User: The target is a polymer-forming cytoskeletal protein from Pseudomonadota, possibly just one domain of it.

Its sequence: MSDTPRRRHADRISGSPTFIGDGTTLNGNLDCQGDLVVGGKVVGDCSVCGVVTLSEGGRWEGKLEANNAILAGEVEGTVLIREKLEIRKTARIKGTVQARVIAVAEGAVIDGEMAVTSGAPVVEYQEKRRS

The starting antibody Fv: VH: EVQLVESGGGLVQPGRSLRLSCAASGFTFSESTMHWVRQVPGKGLEWVSGILSKTGSKGYVKSVKGRFTISRDNAKNSLYLQMNSLRAEDTALYYCVKTHDSIKKNSLTVSWGQGTLVTVSS VL: DIQMTQSPSTLSASVGDRVTITCRASQSVFLFLAWYQQKPGKAPKFLIYKGSNLARGTPSRFSGSGDGTEFSLTISSLQPDDFATYYCLERLNLPHTFGQGTKVEIK

Predicted starting complex, target first:
């Protein structure tokens, strides 16, 4: 039984993400109320209320569920995003992807089926390169 | 026009092997996921195996895992199913199936061959 | 592996009837479910994908609904050409699983 009123006041520590760093492997399920940044490896299912960022070099095996996501690493499994999904050019996804809105950078590899629940087409774009 | 032509079926004894082939034309083979689906005459459909277009990752129904091997040759536009240690319950009509999910066209297409019959009996 | 259960197994109906077939998955397949029609001696025909999208050439009297674990195929006014066996297929990730089929027969 939980009642979680929305809070917006100056002394609240907002938005420090949970970070799973390069070299870390998490085996198990993760339930995260805030944002999640993955530079390492996750094997399991995740339910995230906020934004998941899967960095280049990061790897996810299982179900990735979040409100929004930015994917630059590797996924094997199912990506379920409630709102906006951005798939960067380094991303490699083996499996299925569902989101309300999907943007895919040129260079990304998705090997599986995609569903856009808004009914809009997938947005394709080119990432600008910075050296 | 998409064409999928299966071959290699026949009558074999239990424990023996067969290799099924599917010759594909009329589409970009290398961009399509390919599958084998079987059906015992008068019975339901059973998905057997599939191979993804980009990664080449493979899947098998539990009853054939370890006995069957799916493969593809993109240069020859051909799909294969190596069937080892055949059992009577493998008797079925085997279909070659192509699927392609086009994100640019927001569509999924599916095409079926006519099937090749495999009969496993002593 | 995901189990797919169709109901009913057999359905008797008359031309003009509204017909509904259901398909239940043992775990969520989200929107990744397809429907196929098969007549005796023929390869299956692709009808509906991703729960509700009509495949090219599927008559508008066909509709699909559902997500997650429960899906339906509806024929709004049954035509003579619609007497066939219908299969659902989950297409989440390899391996895939067909339902056992629903035969729609003339009453």
């Amino acid at each position: 039984m939980s009642d979680t009123p929305r809070r917006r006041h100056a002394d609240r520590i907002s938005g420090s993400p949970t970070f799973i760093g390069d070299g870390t492997t998490l085996n198990g399920n993760l339930d995260c109320q805030g944002d999640l940044v993955v530079g390492g490896k996750v094997v399991g299912d995740c339910s995230v209320c906020g934004v998941v960022t899967l960095s280049e070099g990061g790897r996810w095996e299982g179900k990735l569920e979040a409100n929004n996501a930015i994917l630059a690493g590797e996924v094997e499994g199912t990506v379920l995003i409630r709102e906006k999904l951005e798939i960067r050019k380094t991303a490699r996804i083996k499996g299925t992807v569902q989101a309300r809105v999907i943007a895919v950078a040129e260079g990304a590899v998705i090997d599986g089926e995609m569903a856009v629940t808004s009914g809009a087409p997938v947005v394709e774009y080119q990432e600008k390169r910075r050296s | 026009e998409v064409q999928l032509v299966e071959s290699g079926g026949g009558l074999v004894q239990p424990g023996r092997s067969l290799r099924l082939s599917c010759a594909a034309s009329g589409f970009t083979f290398s961009e399509s996921t390919m599958h084998w689906v079987r059906q015992v005459p008068g019975k339901g459909l059973e998905w057997v195996s599939g191979i993804l277009s980009k990664t080449g990752s493979k899947g098998y129904v539990k009853s054939v895992k370890g006995r069957f091997t799916i493969s593809r040759d993109n240069a020859k536009n051909s799909l294969y199913l190596q069937m080892n240690s055949l059992r009577a319950e493998d008797t079925a009509l085997y279909y070659c199936v192509k699927t392609h999910d086009s994100i640019k066209k927001n569509s999924l297409t599916v095409s079926w061959g006519q099937g090749t019959l495999v009969t496993v009996s002593s | 592996d995901i189990q797919m259960t169709q109901s009913p197994s057999t359905l008797s109906a008359s031309v003009g009837d509204r017909v509904t077939i259901t398909c239940r998955a043992s775990q969520s397949v989200f929107l990744f479910l397809a429907w196929y029609q098969q007549k005796p001696g023929k390869a299956p025909k692709f009808l509906i994908y991703k729960g509700s999208n009509l495949a090219r050439g599927t008559p508008s009297r066909f509709s699909g609904s559902g997500d997650g674990t429960e899906f339906s195929l509806t024929i709004s006014s049954l035509q003579p050409d619609d007497f066939a066996t219908y299969y659902c297929l989950e297409r989440l990730n390899l391996p895939h699983t067909f339902g056992q089929g629903t035969k729609v027969e003339i009453k």

Where is the site?

Advisor: Mostly on strands, around Thr78, Lys94 to Gln98, and Val109 to Val116. Every structure and binding outcome here comes from modeling the complex, with nothing measured. Binder residues carry HC or LC for heavy or light chain, numbered sequentially along each; unlabelled residues are the target's.

User: What does HC D101Y do in round one?

Advisor: HC Asp101, in CDR-H3, hydrogen-bonds to the Met114 backbone but sits against the like-charged Glu113. The mutant outperforms the start in silico and becomes the working design. Tyrosine keeps that bond and rests on both residues, probably relieving repulsion while adding nonpolar contact.

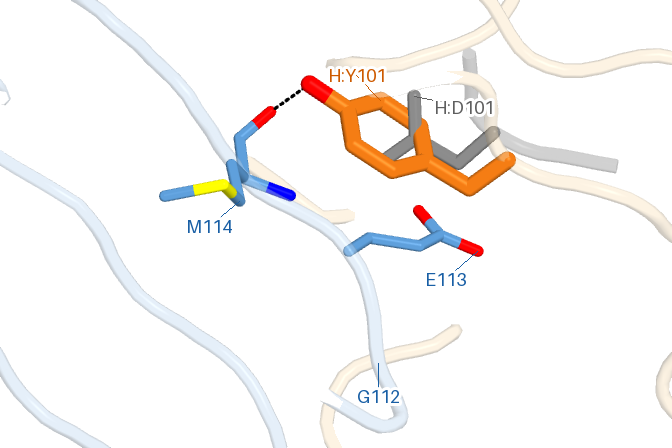
HC D101Y beside Glu113 and Met114, with the old side chain gray, the new one orange and target residues blue. Dashes in these pictures mark polar contacts in a single prediction; some don't hold up in repeat predictions, and the text doesn't count them.

User: And HC K54R/HC Y101W/LC L94W?

Advisor: HC Lys54, in CDR-H2, bonds to the Ile110 backbone and Asp111, HC Tyr101 bonds to Met114, and LC Leu94 has no steady contact. The combination is predicted to bind far more weakly. The Ile110 and Met114 bonds vanish, perhaps because the bulkier replacements fit poorly, though no single mutation can be blamed.

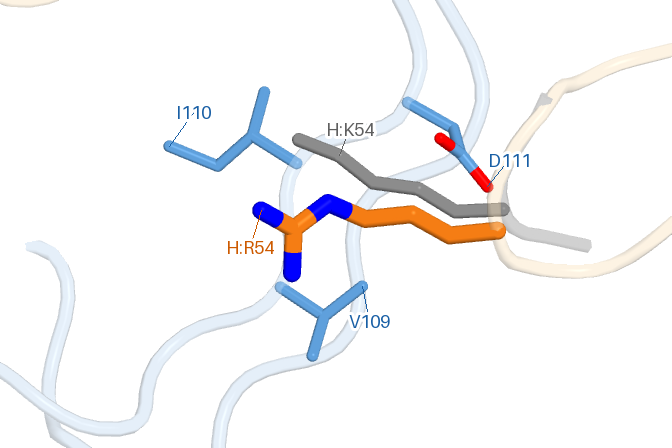
HC K54R near Val109, Ile110 and Asp111.

User: What about HC E31D/HC S32Y/LC F30G?

Advisor: Neither CDR-H1 residue steadily touches the target, while LC Phe30 covers Lys63, Thr78 and Leu80. Predicted binding is essentially unchanged, so the working design stays. Glycine merely grazes Gln98, suggesting the ring is dispensable unless the other mutations compensate.

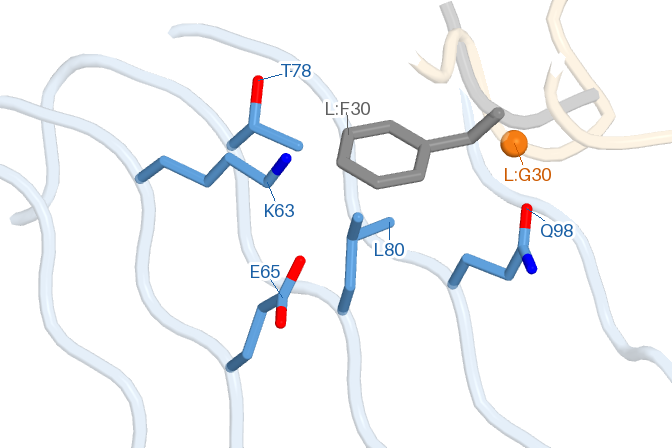
LC F30G with Lys63, Thr78, Leu80 and Gln98.

User: How does HC L52Y/HC Y101F/HC I103F fare?

Advisor: HC Leu52 touches Asp111, HC Tyr101 lies on Glu113 and Met114, and HC Ile103 meets Met114 and Val122. The trio performs about the same in silico and is set aside. HC Tyr52 adds Lys94 and HC Phe103 adds Val104 and Glu124, while the Met114 bond goes. Wider contact brings no apparent net gain.

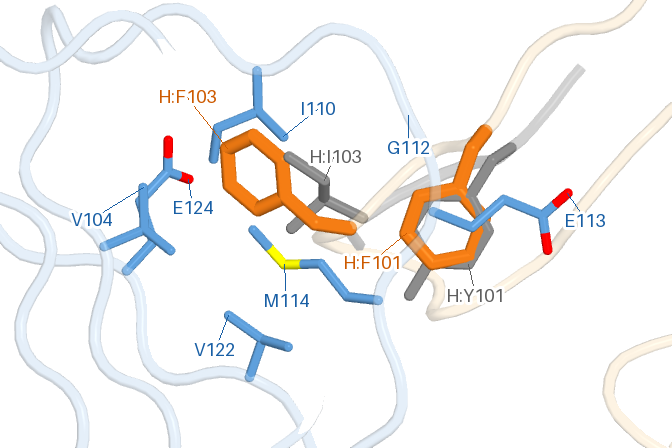
HC I103F/HC Y101F around Glu113, Met114, Val122 and Glu124.

User: And HC Y101F alone?

Advisor: This removes the hydroxyl from the residue bonding to Met114. Predicted stability holds level, and tyrosine stays. Phenylalanine loses the bond but still covers Glu113 and Met114, so the uncharged ring probably matters more.

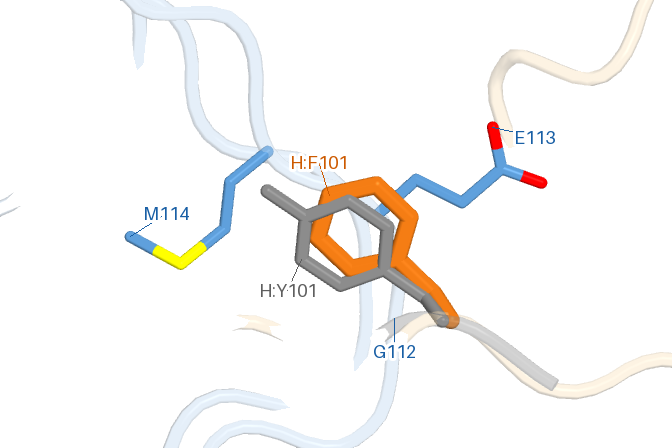
HC Y101F beside Glu113 and Met114.

User: What happens with HC T55I/HC L108F/LC L31S?

Advisor: HC Thr55 bonds to Asp111 through side chain and backbone, HC Leu108 leans on Glu113, and LC Leu31 touches Gln98 and Ala115, bonding to Gln98 through its backbone. These mutations are predicted to destabilize the complex greatly. HC Phe108 still meets Glu113, but isoleucine cannot make the side-chain bond, and serine trades leucine's contacts for a different Gln98 bond. Either loss could contribute.

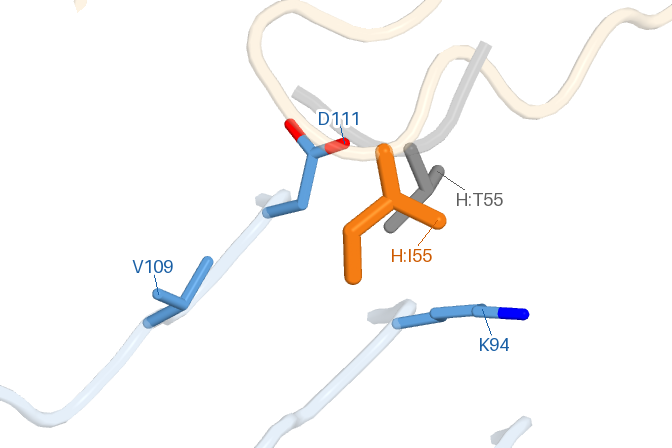
HC T55I with Lys94, Val109 and Asp111.

User: What about just LC L31T?

Advisor: It replaces the same CDR-L1 leucine on Gln98 and Ala115. The mutant underperforms in silico. Like serine, threonine bonds to Gln98 but loses the packing and the backbone bond, suggesting a small polar side chain cannot replace leucine's fit.

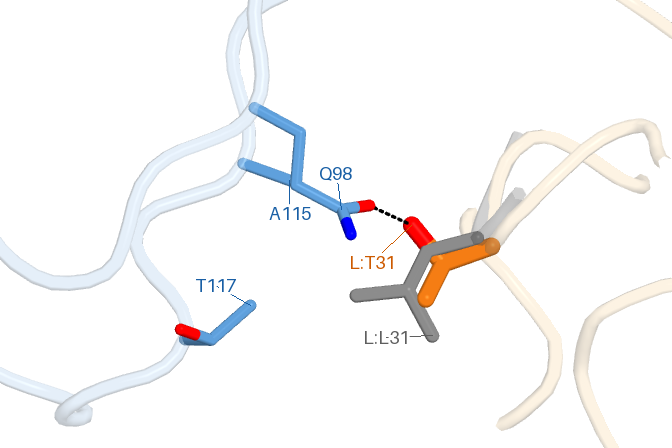
LC L31T near Gln98, Ala115 and Thr117.

User: And HC S32Y/HC N106Q/LC L94F?

Advisor: HC Asn106 only brushes Met114, and the other two have no steady contact. This variant is predicted to bind more tightly and becomes the working design. The longer glutamine reaches Val116 and bonds to the Ala120 backbone, while neither ring engages the target. That reach may explain the gain, but it is not tested alone.

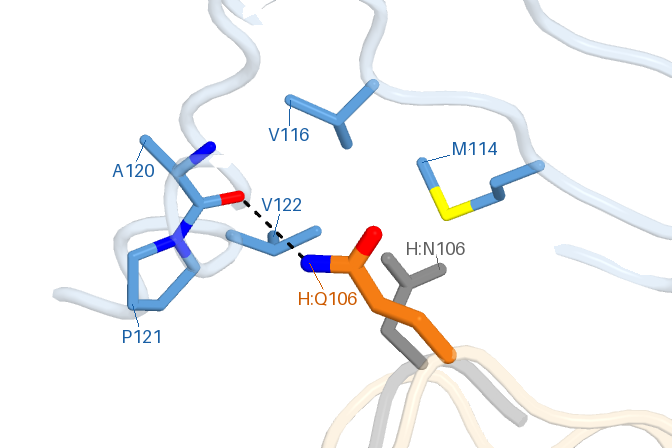
HC N106Q with Met114, Val116 and Ala120.

User: What comes of HC L52F/HC Y101L/HC Q106W/LC L92I?

Advisor: HC Leu52 now touches Lys94 and Asp111, HC Tyr101 and HC Gln106 bond to the target backbone, and LC Leu92 rests on Thr78. In silico, the set underperforms badly. LC Ile92 keeps its contacts and tryptophan spreads over Ala115, Val116, Pro121 and Val122, but both bonds go, as do HC Lys54's bond to Ile110 and position 52's Lys94 contact. Added bulk may unseat the loops.

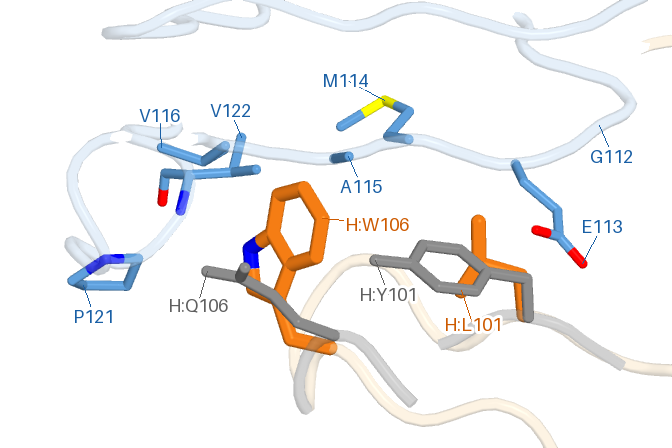
HC Q106W/HC Y101L along Glu113 to Val116, Pro121 and Val122.

User: How about HC Y101K/HC L108F/LC F30Y/LC L92Q?

Advisor: Both HC residues contact Glu113, while both LC residues touch Thr78. Much weaker binding is predicted. Despite its opposite charge, lysine does not pair with Glu113, and HC Phe108 also disengages. LC Tyr30 keeps only Leu80, and LC Gln92 bonds to Thr78 but loses the backbone bond to Thr96. Such widespread change suggests a shifted pose.

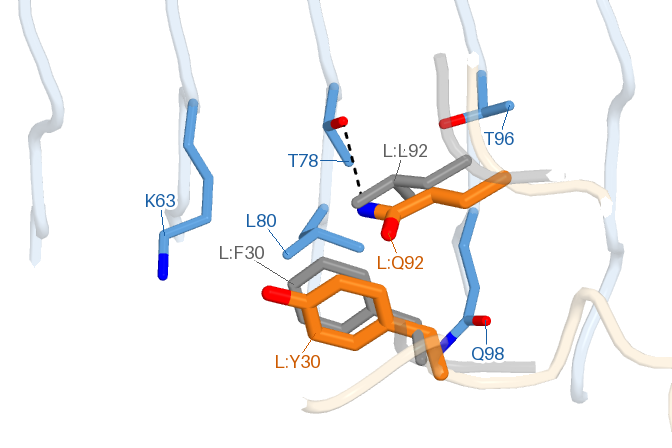
LC F30Y/LC L92Q near Thr78, Leu80 and Thr96.

User: And HC L108Y/LC F32L/LC R91K?

Advisor: All three touch Glu113, with LC Arg91 forming a salt bridge and LC Phe32 also spanning Thr96, Gln98, Met114 and Ala115. The predicted effect is severe destabilization. HC Tyr108 bonds to Glu113, but leucine retains only Thr96 and lysine loses the bridge. The ring's breadth and arginine's reach plausibly both matter.

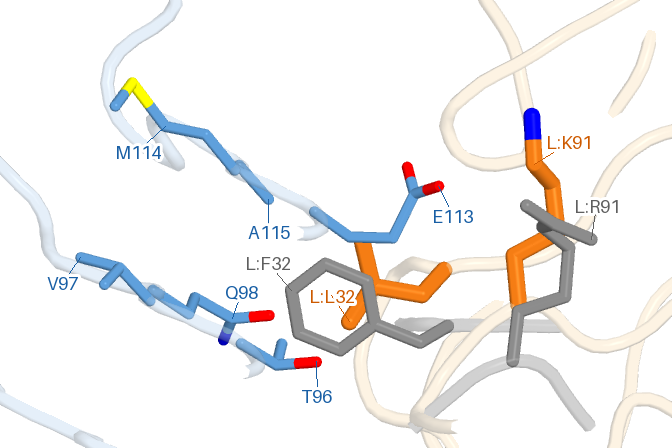
LC F32L/LC R91K with Thr96, Gln98, Glu113 and Met114.

User: What does LC N93S do?

Advisor: LC Asn93, in CDR-L3, touches Gly77 and bonds to Thr78. The change makes little difference in silico and is not kept. Serine hardly reaches Thr78, while HC Ser57 gains a bond to Glu76, possibly offsetting the loss.

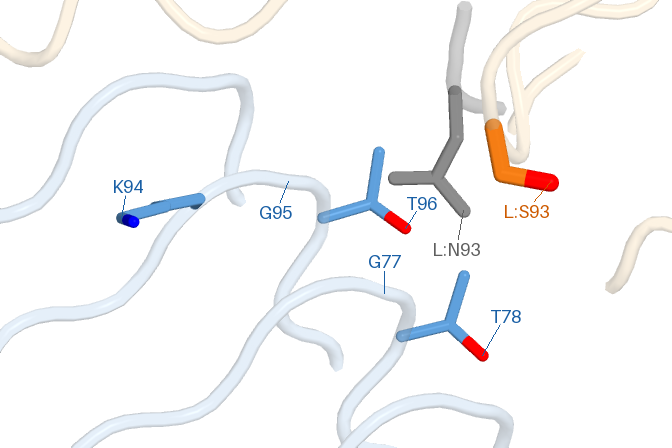
LC N93S near Gly77 and Thr78.

User: And HC L52V/HC L108N/LC K50L/LC N93G?

Advisor: In order, the old residues touch Lys94 and Asp111, Glu113, Ala115, and Gly77 and Thr78. This version is predicted to bind far more weakly. Asparagine bonds to Glu113 and leucine lies against it, but glycine loses contact and valine shifts from Asp111 to Glu76. HC Ser53 and HC Lys54 lose their hydrogen bonds, so a loosened CDR-H2 is a likely cause.

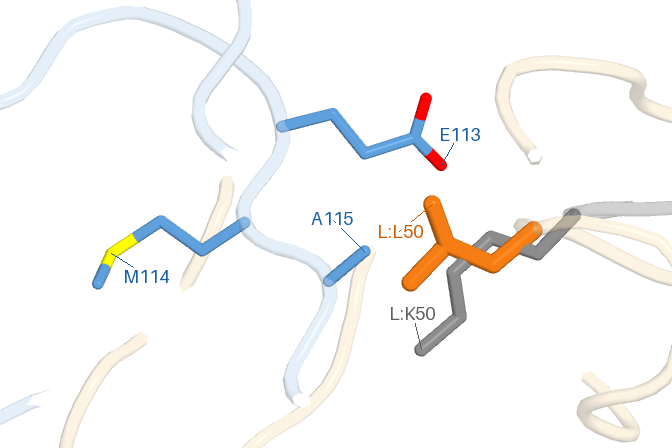
LC K50L beside Glu113, Met114 and Ala115.

User: What about HC Y101F/LC F30G/LC L92F/LC N93S?

Advisor: HC Tyr101 bonds to Met114, LC Phe30 covers Lys63, Thr78 and Leu80, and the other two flank Thr78. Together the mutations outperform the working design in silico and are carried forward. LC Phe92 takes over the patch LC Phe30 vacates and keeps the backbone bond to Thr96, while HC Gln106 moves to Met114. The other three mutations appeared in neutral rounds, which points to the new ring, though it may need the room glycine leaves.

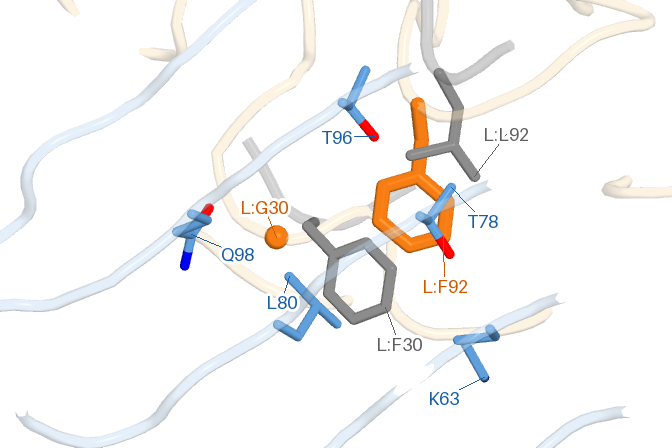
LC L92F/LC F30G with Lys63, Thr78, Leu80 and Thr96.

User: And HC T33N/HC Q106K/LC L31S?

Advisor: HC Thr33 skims Asp111, HC Gln106 touches Met114, and LC Leu31 holds Gln98 and Ala115. The variant underperforms sharply in silico. Its placement is too uncertain for contacts to explain why, though losing LC Leu31 fits earlier results.

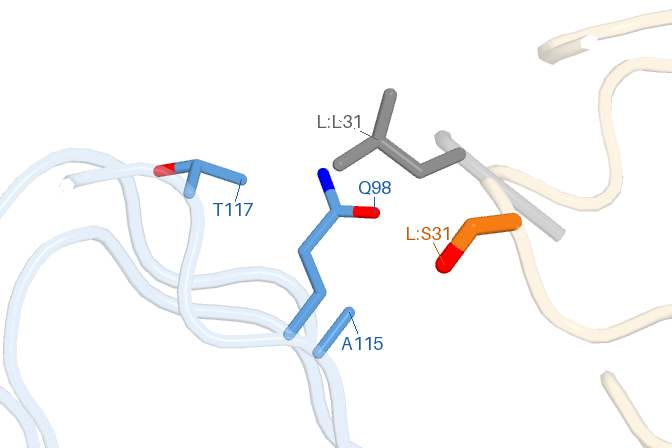
LC L31S near Gln98, Ala115 and Thr117.

User: Which design is best overall?

Advisor: The one from round fourteen, carrying HC S32Y/D101F/N106Q and LC F30G/L92F/N93S/L94F. It is predicted to bind far more tightly than the start, with a confidently modeled interface.

Its sequence: VH: EVQLVESGGGLVQPGRSLRLSCAASGFTFSEYTMHWVRQVPGKGLEWVSGILSKTGSKGYVKSVKGRFTISRDNAKNSLYLQMNSLRAEDTALYYCVKTHFSIKKQSLTVSWGQGTLVTVSS VL: DIQMTQSPSTLSASVGDRVTITCRASQSVGLFLAWYQQKPGKAPKFLIYKGSNLARGTPSRFSGSGDGTEFSLTISSLQPDDFATYYCLERFSFPHTFGQGTKVEIK

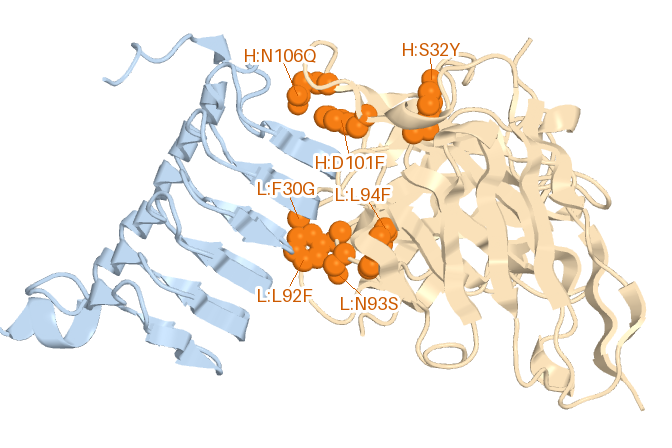
The final complex, with the target pale blue, the binder pale orange and side chains that differ from the start as orange spheres.

User: So what does this target want from a binder?

Advisor: The predictions favor an uncharged ring, tyrosine or phenylalanine, at HC 101 over Glu113 and Met114. Around it, they favor LC Arg91 pairing with Glu113, HC Leu108 alongside, and LC Phe32 bridging the strands. HC Ser53, Lys54 and Thr55 supply hydrogen bonds around Ile110 and Asp111. Gln98 and Ala115 suit leucine at LC 31, and the Lys63, Thr78 and Leu80 patch suits phenylalanine at LC 92, with glycine at LC 30. Glutamine at HC 106 may help, although its contacts vary.

They disfavor an acid at HC 101, small polar residues at LC 31, and combinations that loosen CDR-H2's hydrogen bonds or shrink LC Phe32 and LC Arg91. Most of this evidence comes from grouped mutations, so the preferences at HC 101 and LC 31 are the firmest.